# Design review: a minibinder for an HI0074 family protein

The target is a bacterial nucleotidyltransferase substrate binding protein of the HI0074 family.

Target sequence: MLDLRSLKKALEALKIAFEIYDQNLLPDHSPEKIVLRDGVIQRFEFTFELSWKTLKRYLEEYGLEKVDSLNNRDLFRIGFEQGLLDDPEVWFHYLKMRNQSSHVYDDAKATIVFASARNFQQDAQYLIERLEAKIQ

Starting binder sequence: DDDDDDDYEAAREEQRRQFAKKMETVEKAMEFLEENPHEISEEEVEFLRFSIRYIILKYARYAAAQQ

In silico complex, binder last:
Amino acid sequence: MLDLRSLKKALEALKIAFEIYDQNLLPDHSPEKIVLRDGVIQRFEFTFELSWKTLKRYLEEYGLEKVDSLNNRDLFRIGFEQGLLDDPEVWFHYLKMRNQSSHVYDDAKATIVFASARNFQQDAQYLIERLEAKIQ
Amino acid sequence: DDDDDDDYEAAREEQRRQFAKKMETVEKAMEFLEENPHEISEEEVEFLRFSIRYIILKYARYAAAQQ
């Protein structure tokens, strides 16, 4: 049976990280706020990695033959076709943001990734709900 | 030809400057924690410590890869 516990925990940790960030009233340029932002980006990285890996595992167990050779773009298109993702173009964008998060030391790139990570929460939640519906 | 090598070295030097700035930011954040222990929640302290560890480890991996 597909196990969603790790993905749910990762998404919850991401939501909590945004709450901590948002409740901190220091200016965005302050050292503390920057450190919190980078922590949110880590939560996004981990949750995004678990999201696509869980989607791939679902397709291997319940779906298409030959998923082993799928790149992430094909994976997101098939996930959309199977009713698991709402919009594959948004998931292509999150992949780009995850790749840019490798350079979080660059403040301009980190700011862009952080903004996308906020939107990712609802799309990750949608994926979890669709996966639960499919495996029941 | 030689321009490609100069571009590579300039990019590497900029990354080193960005890393040094990030480490200074981490040091300042740690100073804030020491000076203001009663102004932030335990949950925020825990997340700040996690975030500092993540930053340090990420840059340690980068520094090792430079060899």

Every structure and binding change described here comes from a computed prediction, not a measurement.

## Round 1: Phe19Trp/Lys58Arg

Phe19Trp/Lys58Arg is predicted to stabilize the complex relative to the starting design and becomes the incumbent. On the binder's first helix, the larger ring of Trp19 keeps the contact with target Tyr105 and also reaches Val104. On the second helix, Arg58 preserves the salt bridge to target Glu45 but loses a hydrogen bond to the Ser101 backbone. Broader packing against the target loop may explain the gain, though neither mutation is tested alone.

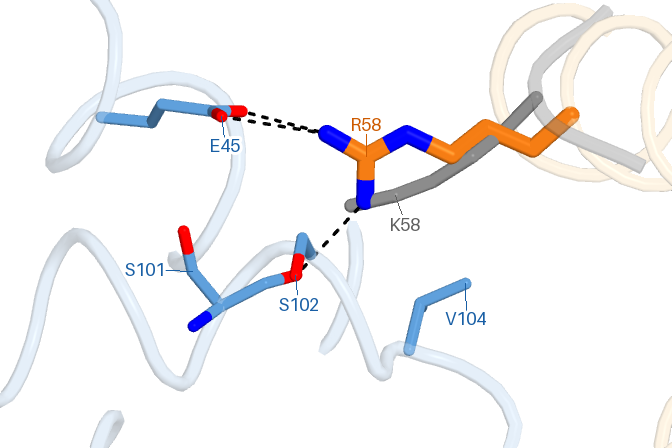
Lys58Arg beside target Glu45, Ser101, Ser102 and Val104, with the old side chain gray, the new one orange and target residues blue. In every panel, a dashed line is a polar contact in that particular model; the text follows the consensus of the predictions, so the two can differ.

## Round 2: Asp2Ser/Glu14Arg

With Asp2Ser/Glu14Arg the modelled interaction gets stronger, and both mutations are carried forward. Neither position, in the binder's N-terminal tail and first helix respectively, contacts the target consistently before or after. Binder Lys22, however, gains a salt bridge to target Asp107. Making this very acidic end of the binder less negative may suit the target's acidic loop, but that is an inference.

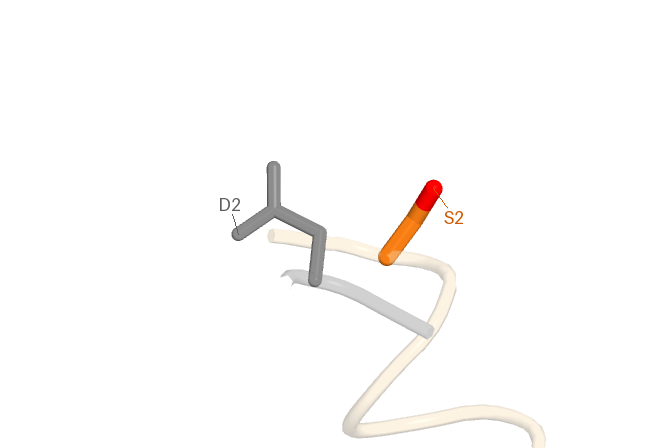
Asp2Ser, with the old binder overlaid on the new pose and no target residue near enough to draw.

## Round 3: Lys22Arg/Glu43Leu/Phe47Ile

Lys22Arg/Glu43Leu/Phe47Ile is expected to reduce affinity, so the incumbent stays. Arg22 adds packing with target Ile34 and Tyr105 and a hydrogen bond to the Val104 backbone, while Leu43 reaches target Ile16. On the second helix, Phe47 had lain against target Ala17, Ile20, Leu36, Gly39, Val40 and Arg43; the shorter isoleucine misses Gly39, Val40 and Arg43. Underfilling this largely hydrophobic pocket probably outweighs the additions.

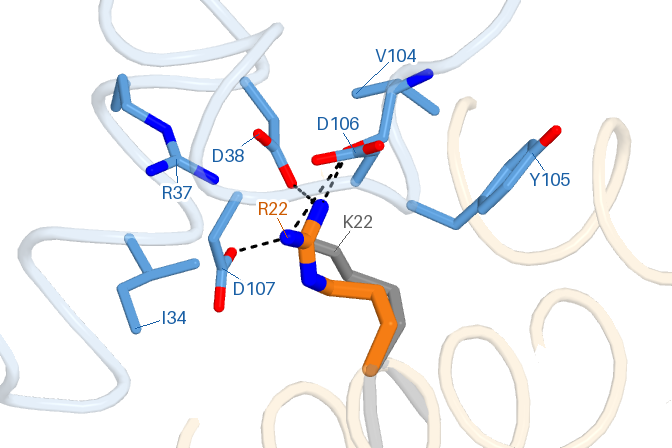
Lys22Arg among target Ile34, Arg37, Asp38, Val104, Tyr105 and Asp107.

## Round 4: Trp19Tyr/Tyr54Phe

The aromatic swaps Trp19Tyr/Tyr54Phe are expected to hurt and are not kept. Tyr19 still meets target Tyr105 but falls short of Val104. On the second helix, Phe54 keeps target Gln42 and adds Asp38, although it lacks the hydroxyl that bonded to target Glu45 in the starting design. That bond is also absent from the incumbent, so the smaller ring at position 19 is a somewhat likelier cause.

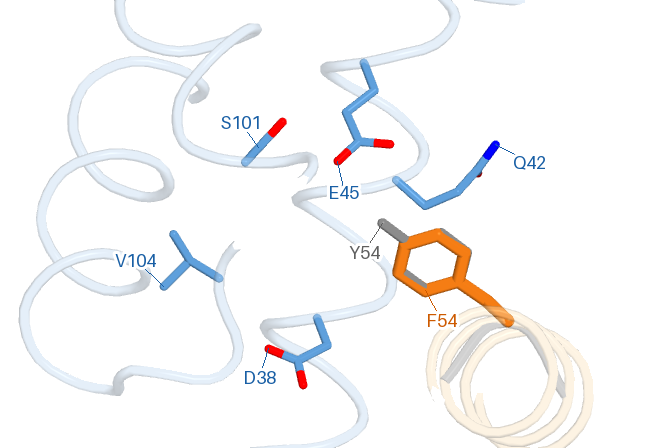
Tyr54Phe near target Asp38, Gln42 and Glu45.

## Round 5: Phe32Ile/Phe47Gly/Phe50Met

Phe32Ile/Phe47Gly/Phe50Met is predicted to destabilize the complex severely and is dropped. The variant cannot be placed reliably, leaving only the old contacts as evidence. Binder Phe32 had covered target Leu26 and Glu32, and binder Phe50 had rested on target Gln42 and Arg43. Glycine at position 47 would empty the pocket and could weaken the helix, but the cost of each lost ring cannot be separated.

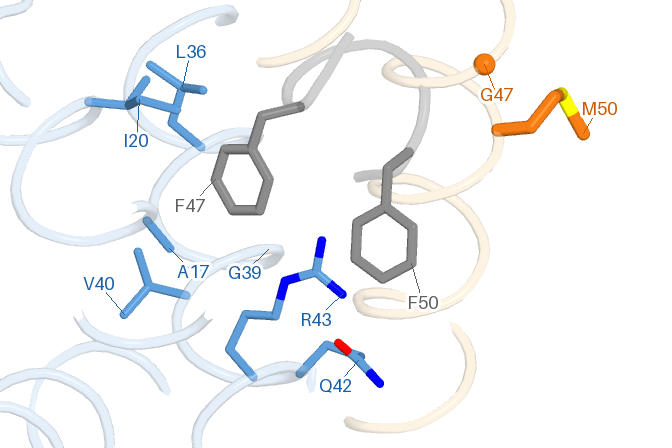
Phe47Gly and Phe50Met, overlaid on the earlier pose, with target Ala17, Ile20, Leu36, Gln42 and Arg43.

## Round 6: Trp19Ile/Lys22Asn/Ile55Trp

The modelled interaction gets much weaker with Trp19Ile/Lys22Asn/Ile55Trp, and the incumbent stands. No dependable binding geometry emerges. Neutral Asn22 cannot reproduce lysine's salt bridges to target Asp38 and Asp107, and Ile19 offers no ring to target Tyr105. Trp55 may also be too bulky where isoleucine fitted against target Val35 and Asp38.

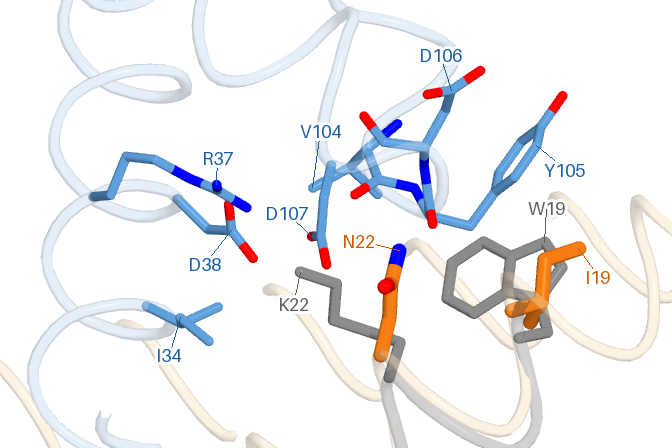
Lys22Asn and Trp19Ile, superimposed on the earlier pose, near target Asp38, Val104, Tyr105 and Asp107.

## Round 7: Ser51Asn/Ile55Lys

Ser51Asn/Ile55Lys is expected to reduce affinity sharply and is set aside. The original residues, a turn apart on the binder's second helix, both touch target Val35. The variant's placement is uncertain, but a larger polar group and a charge would plausibly be costly to bury against that valine, even with target Asp38 nearby.

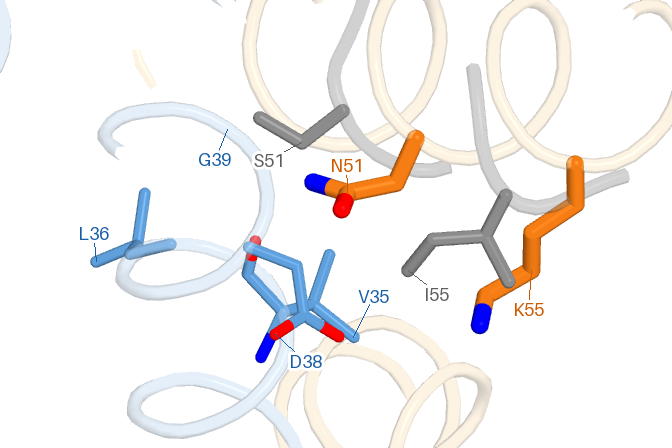
Ser51Asn and Ile55Lys, mapped onto the earlier pose, facing target Val35, Leu36, Asp38 and Gly39.

## Round 8: Glu43Tyr/Phe47Met

Glu43Tyr/Phe47Met is expected to hurt badly, leaving the incumbent in place. Tyr43 touches target Ile20 just as glutamate did. Met47 retains part of the pocket but loses target Val40 and Arg43, and a new hydrogen bond from binder Ser51 to the target Val35 backbone does not compensate. A flexible hydrophobic chain seems a poor substitute for the flat phenyl ring.

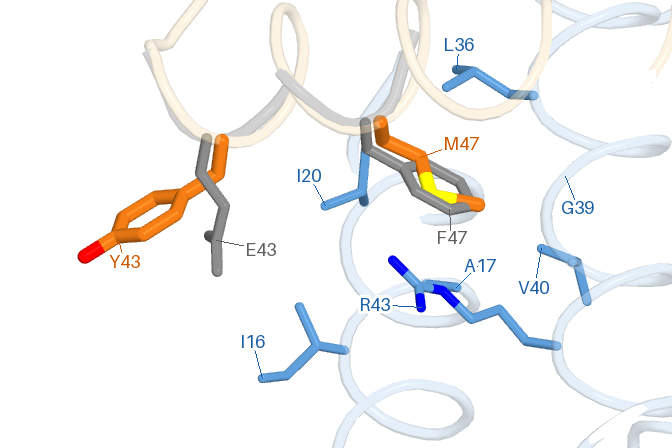
Phe47Met and Glu43Tyr with target Ala17, Ile20, Leu36, Gly39, Val40 and Arg43.

## Round 9: Glu44Lys/Phe47Tyr

Glu44Lys/Phe47Tyr is predicted to destabilize the complex greatly and is not retained. Lys44 stays against target Ile20 but loses glutamate's hydrogen bond to target Asn24. Tyr47 picks up target Ile16 while leaving Leu36, Gly39 and Val40. This suggests that the pocket cannot accommodate the hydroxyl and the ring shifts, although the charge reversal may contribute.

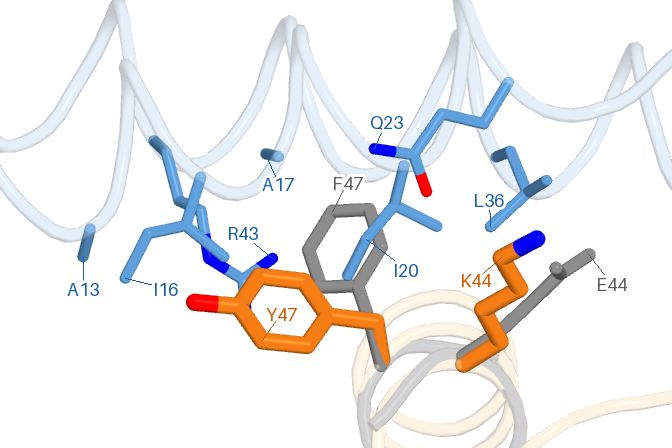
Phe47Tyr and Glu44Lys beside target Ile16, Ala17, Ile20, Leu36 and Arg43.

## Round 10: Ala29Phe/Phe47Tyr/Ser51Trp

Under Ala29Phe/Phe47Tyr/Ser51Trp the modelled interaction becomes far weaker, so nothing is adopted. In the incumbent, binder Ala29 sits against target Pro31 and Val35, and binder Ser51 against the same valine. Large rings at these close approaches could force the helices off the target, on top of the suspect Tyr47. There is no trustworthy pose to confirm this.

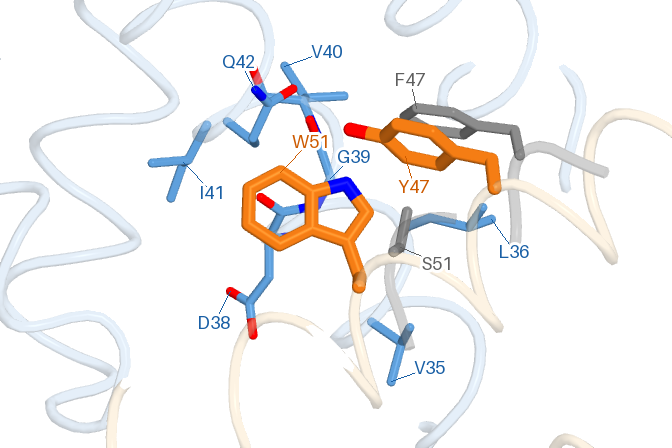
Phe47Tyr and Ser51Trp, overlaid on the earlier pose, with target Val35, Leu36, Asp38, Gly39 and Val40.

## Round 11: Ala29Leu/Phe50Leu/Tyr54Thr

Ala29Leu/Phe50Leu/Tyr54Thr is expected to reduce affinity substantially and is discarded. Its binding mode is unresolved. Binder Phe50 and Tyr54 had both covered target Gln42, so smaller residues probably expose that surface, while Leu29 may crowd target Pro31 and Val35. Threonine is also a relatively poor helix former.

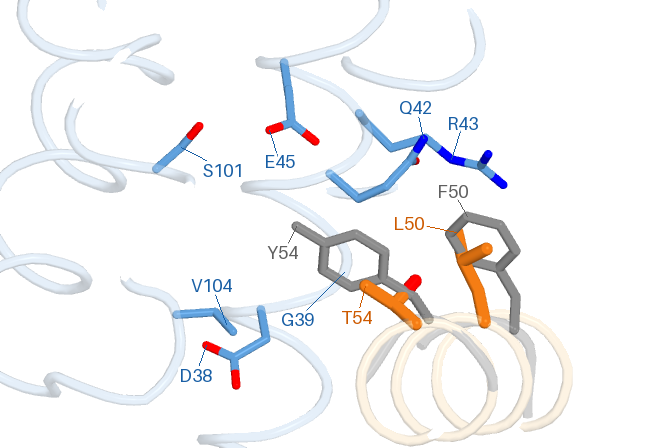
Tyr54Thr and Phe50Leu, placed on the earlier pose, near target Asp38, Gln42, Arg43 and Glu45.

## Round 12: Gln15Glu/Arg58Lys

Predicted affinity is essentially unchanged by Gln15Glu/Arg58Lys, and the incumbent remains. On the first helix, Glu15 keeps glutamine's packing and hydrogen bond with target Tyr105. Lys58 keeps the salt bridge to target Glu45, while its hydrogen bond moves from the backbone of target Ser102 to that of Ser101. Either cation seems adequate, which points indirectly to Trp19 for the gain in round 1.

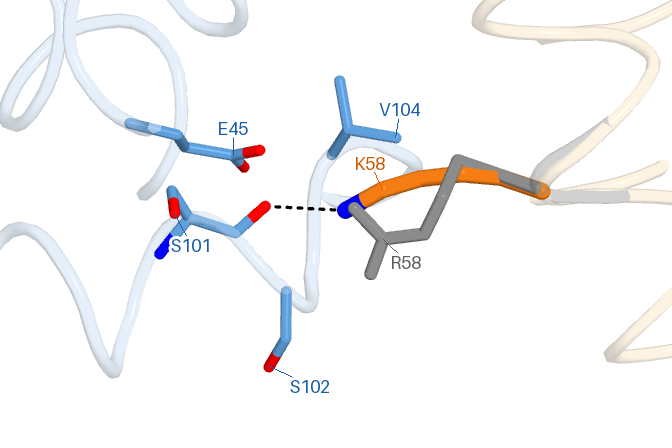
Arg58Lys with target Glu45, Ser101, Ser102 and Val104.

## Round 13: Gln18Leu/Trp19Phe/Ile52Met

Gln18Leu/Trp19Phe/Ile52Met is predicted to destabilize the complex markedly and goes no further. Leu18 and Phe19 both keep target Tyr105, but lose target Asp106 and Val104, respectively. Binder position 52 only grazes target Val35 with either side chain. A looser hold on the target loop may contribute, but these modest contact changes do not fully explain so large a drop.

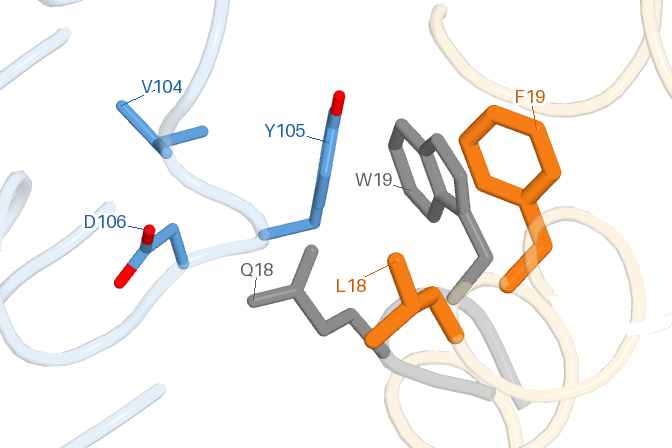
Gln18Leu and Trp19Phe beside target Val104, Tyr105 and Asp106.

## Round 14: Ala29Gly/Phe47Val

Ala29Gly/Phe47Val leaves the modelled interaction much weaker, and the incumbent holds. With no reliable pose, the explanation is tentative. Gly29 removes the methyl group that met target Pro31 and Val35, and Val47 is probably too short to fill the pocket. Both residues also favor helices less than those they replace.

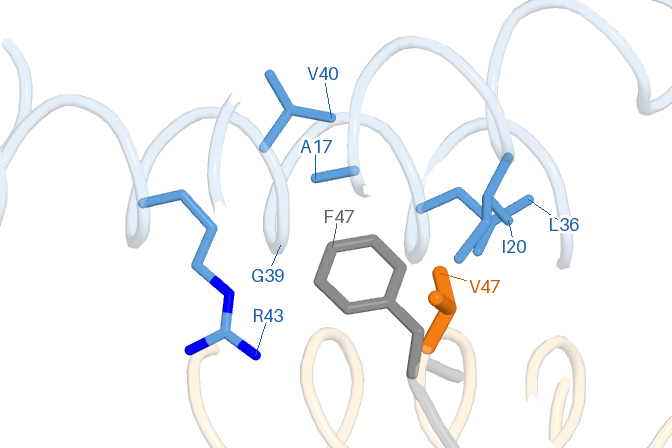
Phe47Val, superimposed on the earlier pose, among target Ala17, Ile20, Leu36, Gly39, Val40 and Arg43.

## Round 15: Thr25Lys/Glu44Ala/Ile55Leu

Thr25Lys/Glu44Ala/Ile55Leu is expected to enhance affinity and becomes the incumbent. On the first helix, Lys25 preserves packing with target Pro31 and Ile34 and adds a salt bridge to Asp107. Leu55 keeps target Val35 and Asp38 and reaches Val104, which binder Trp19 now releases. Ala44 gives up the hydrogen bond to target Asn24, suggesting it is dispensable, and binder Ile40 gains contact with target Leu26. The new charge pair and packing are plausible contributors, but no mutation is isolated.

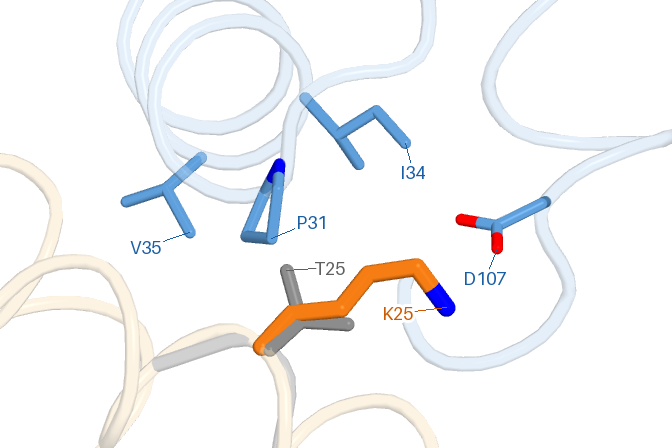
Thr25Lys with target Pro31, Ile34, Val35 and Asp107.

## Round 16: Asp1Asn/Gln18Leu/Glu43Ala

Asp1Asn/Gln18Leu/Glu43Ala is expected neither to help nor to hurt and is not carried forward. The binder's first residue still makes no steady contact, Leu18 keeps target Tyr105 and Asp106, and Ala43 keeps target Ile20. Binder Arg14 gains a salt bridge to target Asp106 as binder Gln15 loses its hydrogen bond to target Tyr105. Since Leu18 is tolerated here, it is unlikely to explain round 13 alone.

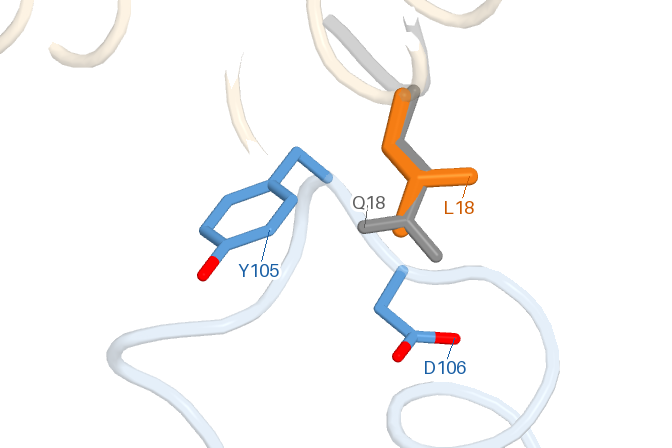
Gln18Leu next to target Tyr105 and Asp106.

## Round 17: Gln15Glu/Gln18Lys

With Gln15Glu/Gln18Lys the modelled interaction stays about as strong, and the incumbent is kept. Glu15 maintains the hydrogen bond to target Tyr105, while Lys18 retains its packing and adds a salt bridge to target Asp106. That pairing may only repay the cost of stripping water from the charges.

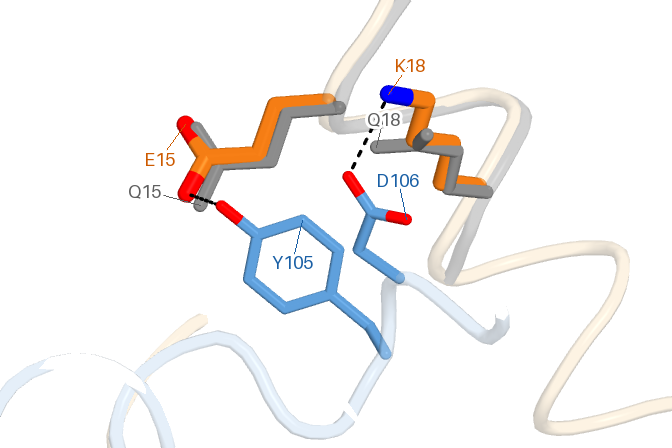
Gln18Lys and Gln15Glu facing target Tyr105 and Asp106.

## The resulting design

The best design comes from round 15 and carries Asp2Ser/Glu14Arg/Phe19Trp/Thr25Lys/Glu44Ala/Ile55Leu/Lys58Arg. It is predicted to form a far more stable complex than the starting binder, with a confidently modelled interface.

Final binder sequence: DSDDDDDYEAARERQRRQWAKKMEKVEKAMEFLEENPHEISEEAVEFLRFSIRYLILRYARYAAAQQ

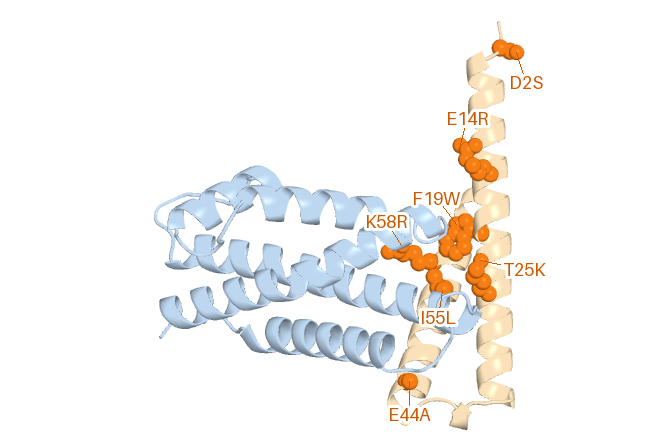
The whole final complex, with the target pale blue, the binder pale orange and side chains that differ from the start as orange spheres.

## What this target wants from a binder

The predictions favor phenylalanine at binder position 47, filling the pocket formed by target Ala17, Ile20, Leu36, Gly39, Val40 and Arg43. Every variant replacing it fares worse, although each carries other mutations. Around target Val35, they favor small residues at binder positions 29 and 51 and an aliphatic one, such as leucine, at 55. The binder's rings at 32, 50 and 54 appear worth keeping, on less direct evidence.

Along target Val104 to Asp107, the preferred design offers Trp19 to target Tyr105, and Lys22 and Lys25 to target Asp107, with Lys22 also pairing with target Asp38. Either lysine or arginine at binder position 58 suits target Glu45, and binder positions 15, 18, 43 and 44 allow some variation.

The predictions argue against shrinking or hydroxylating binder Phe47, reducing the ring at 19, adding bulk at 29 or 51, and placing a charge or a large ring at 55.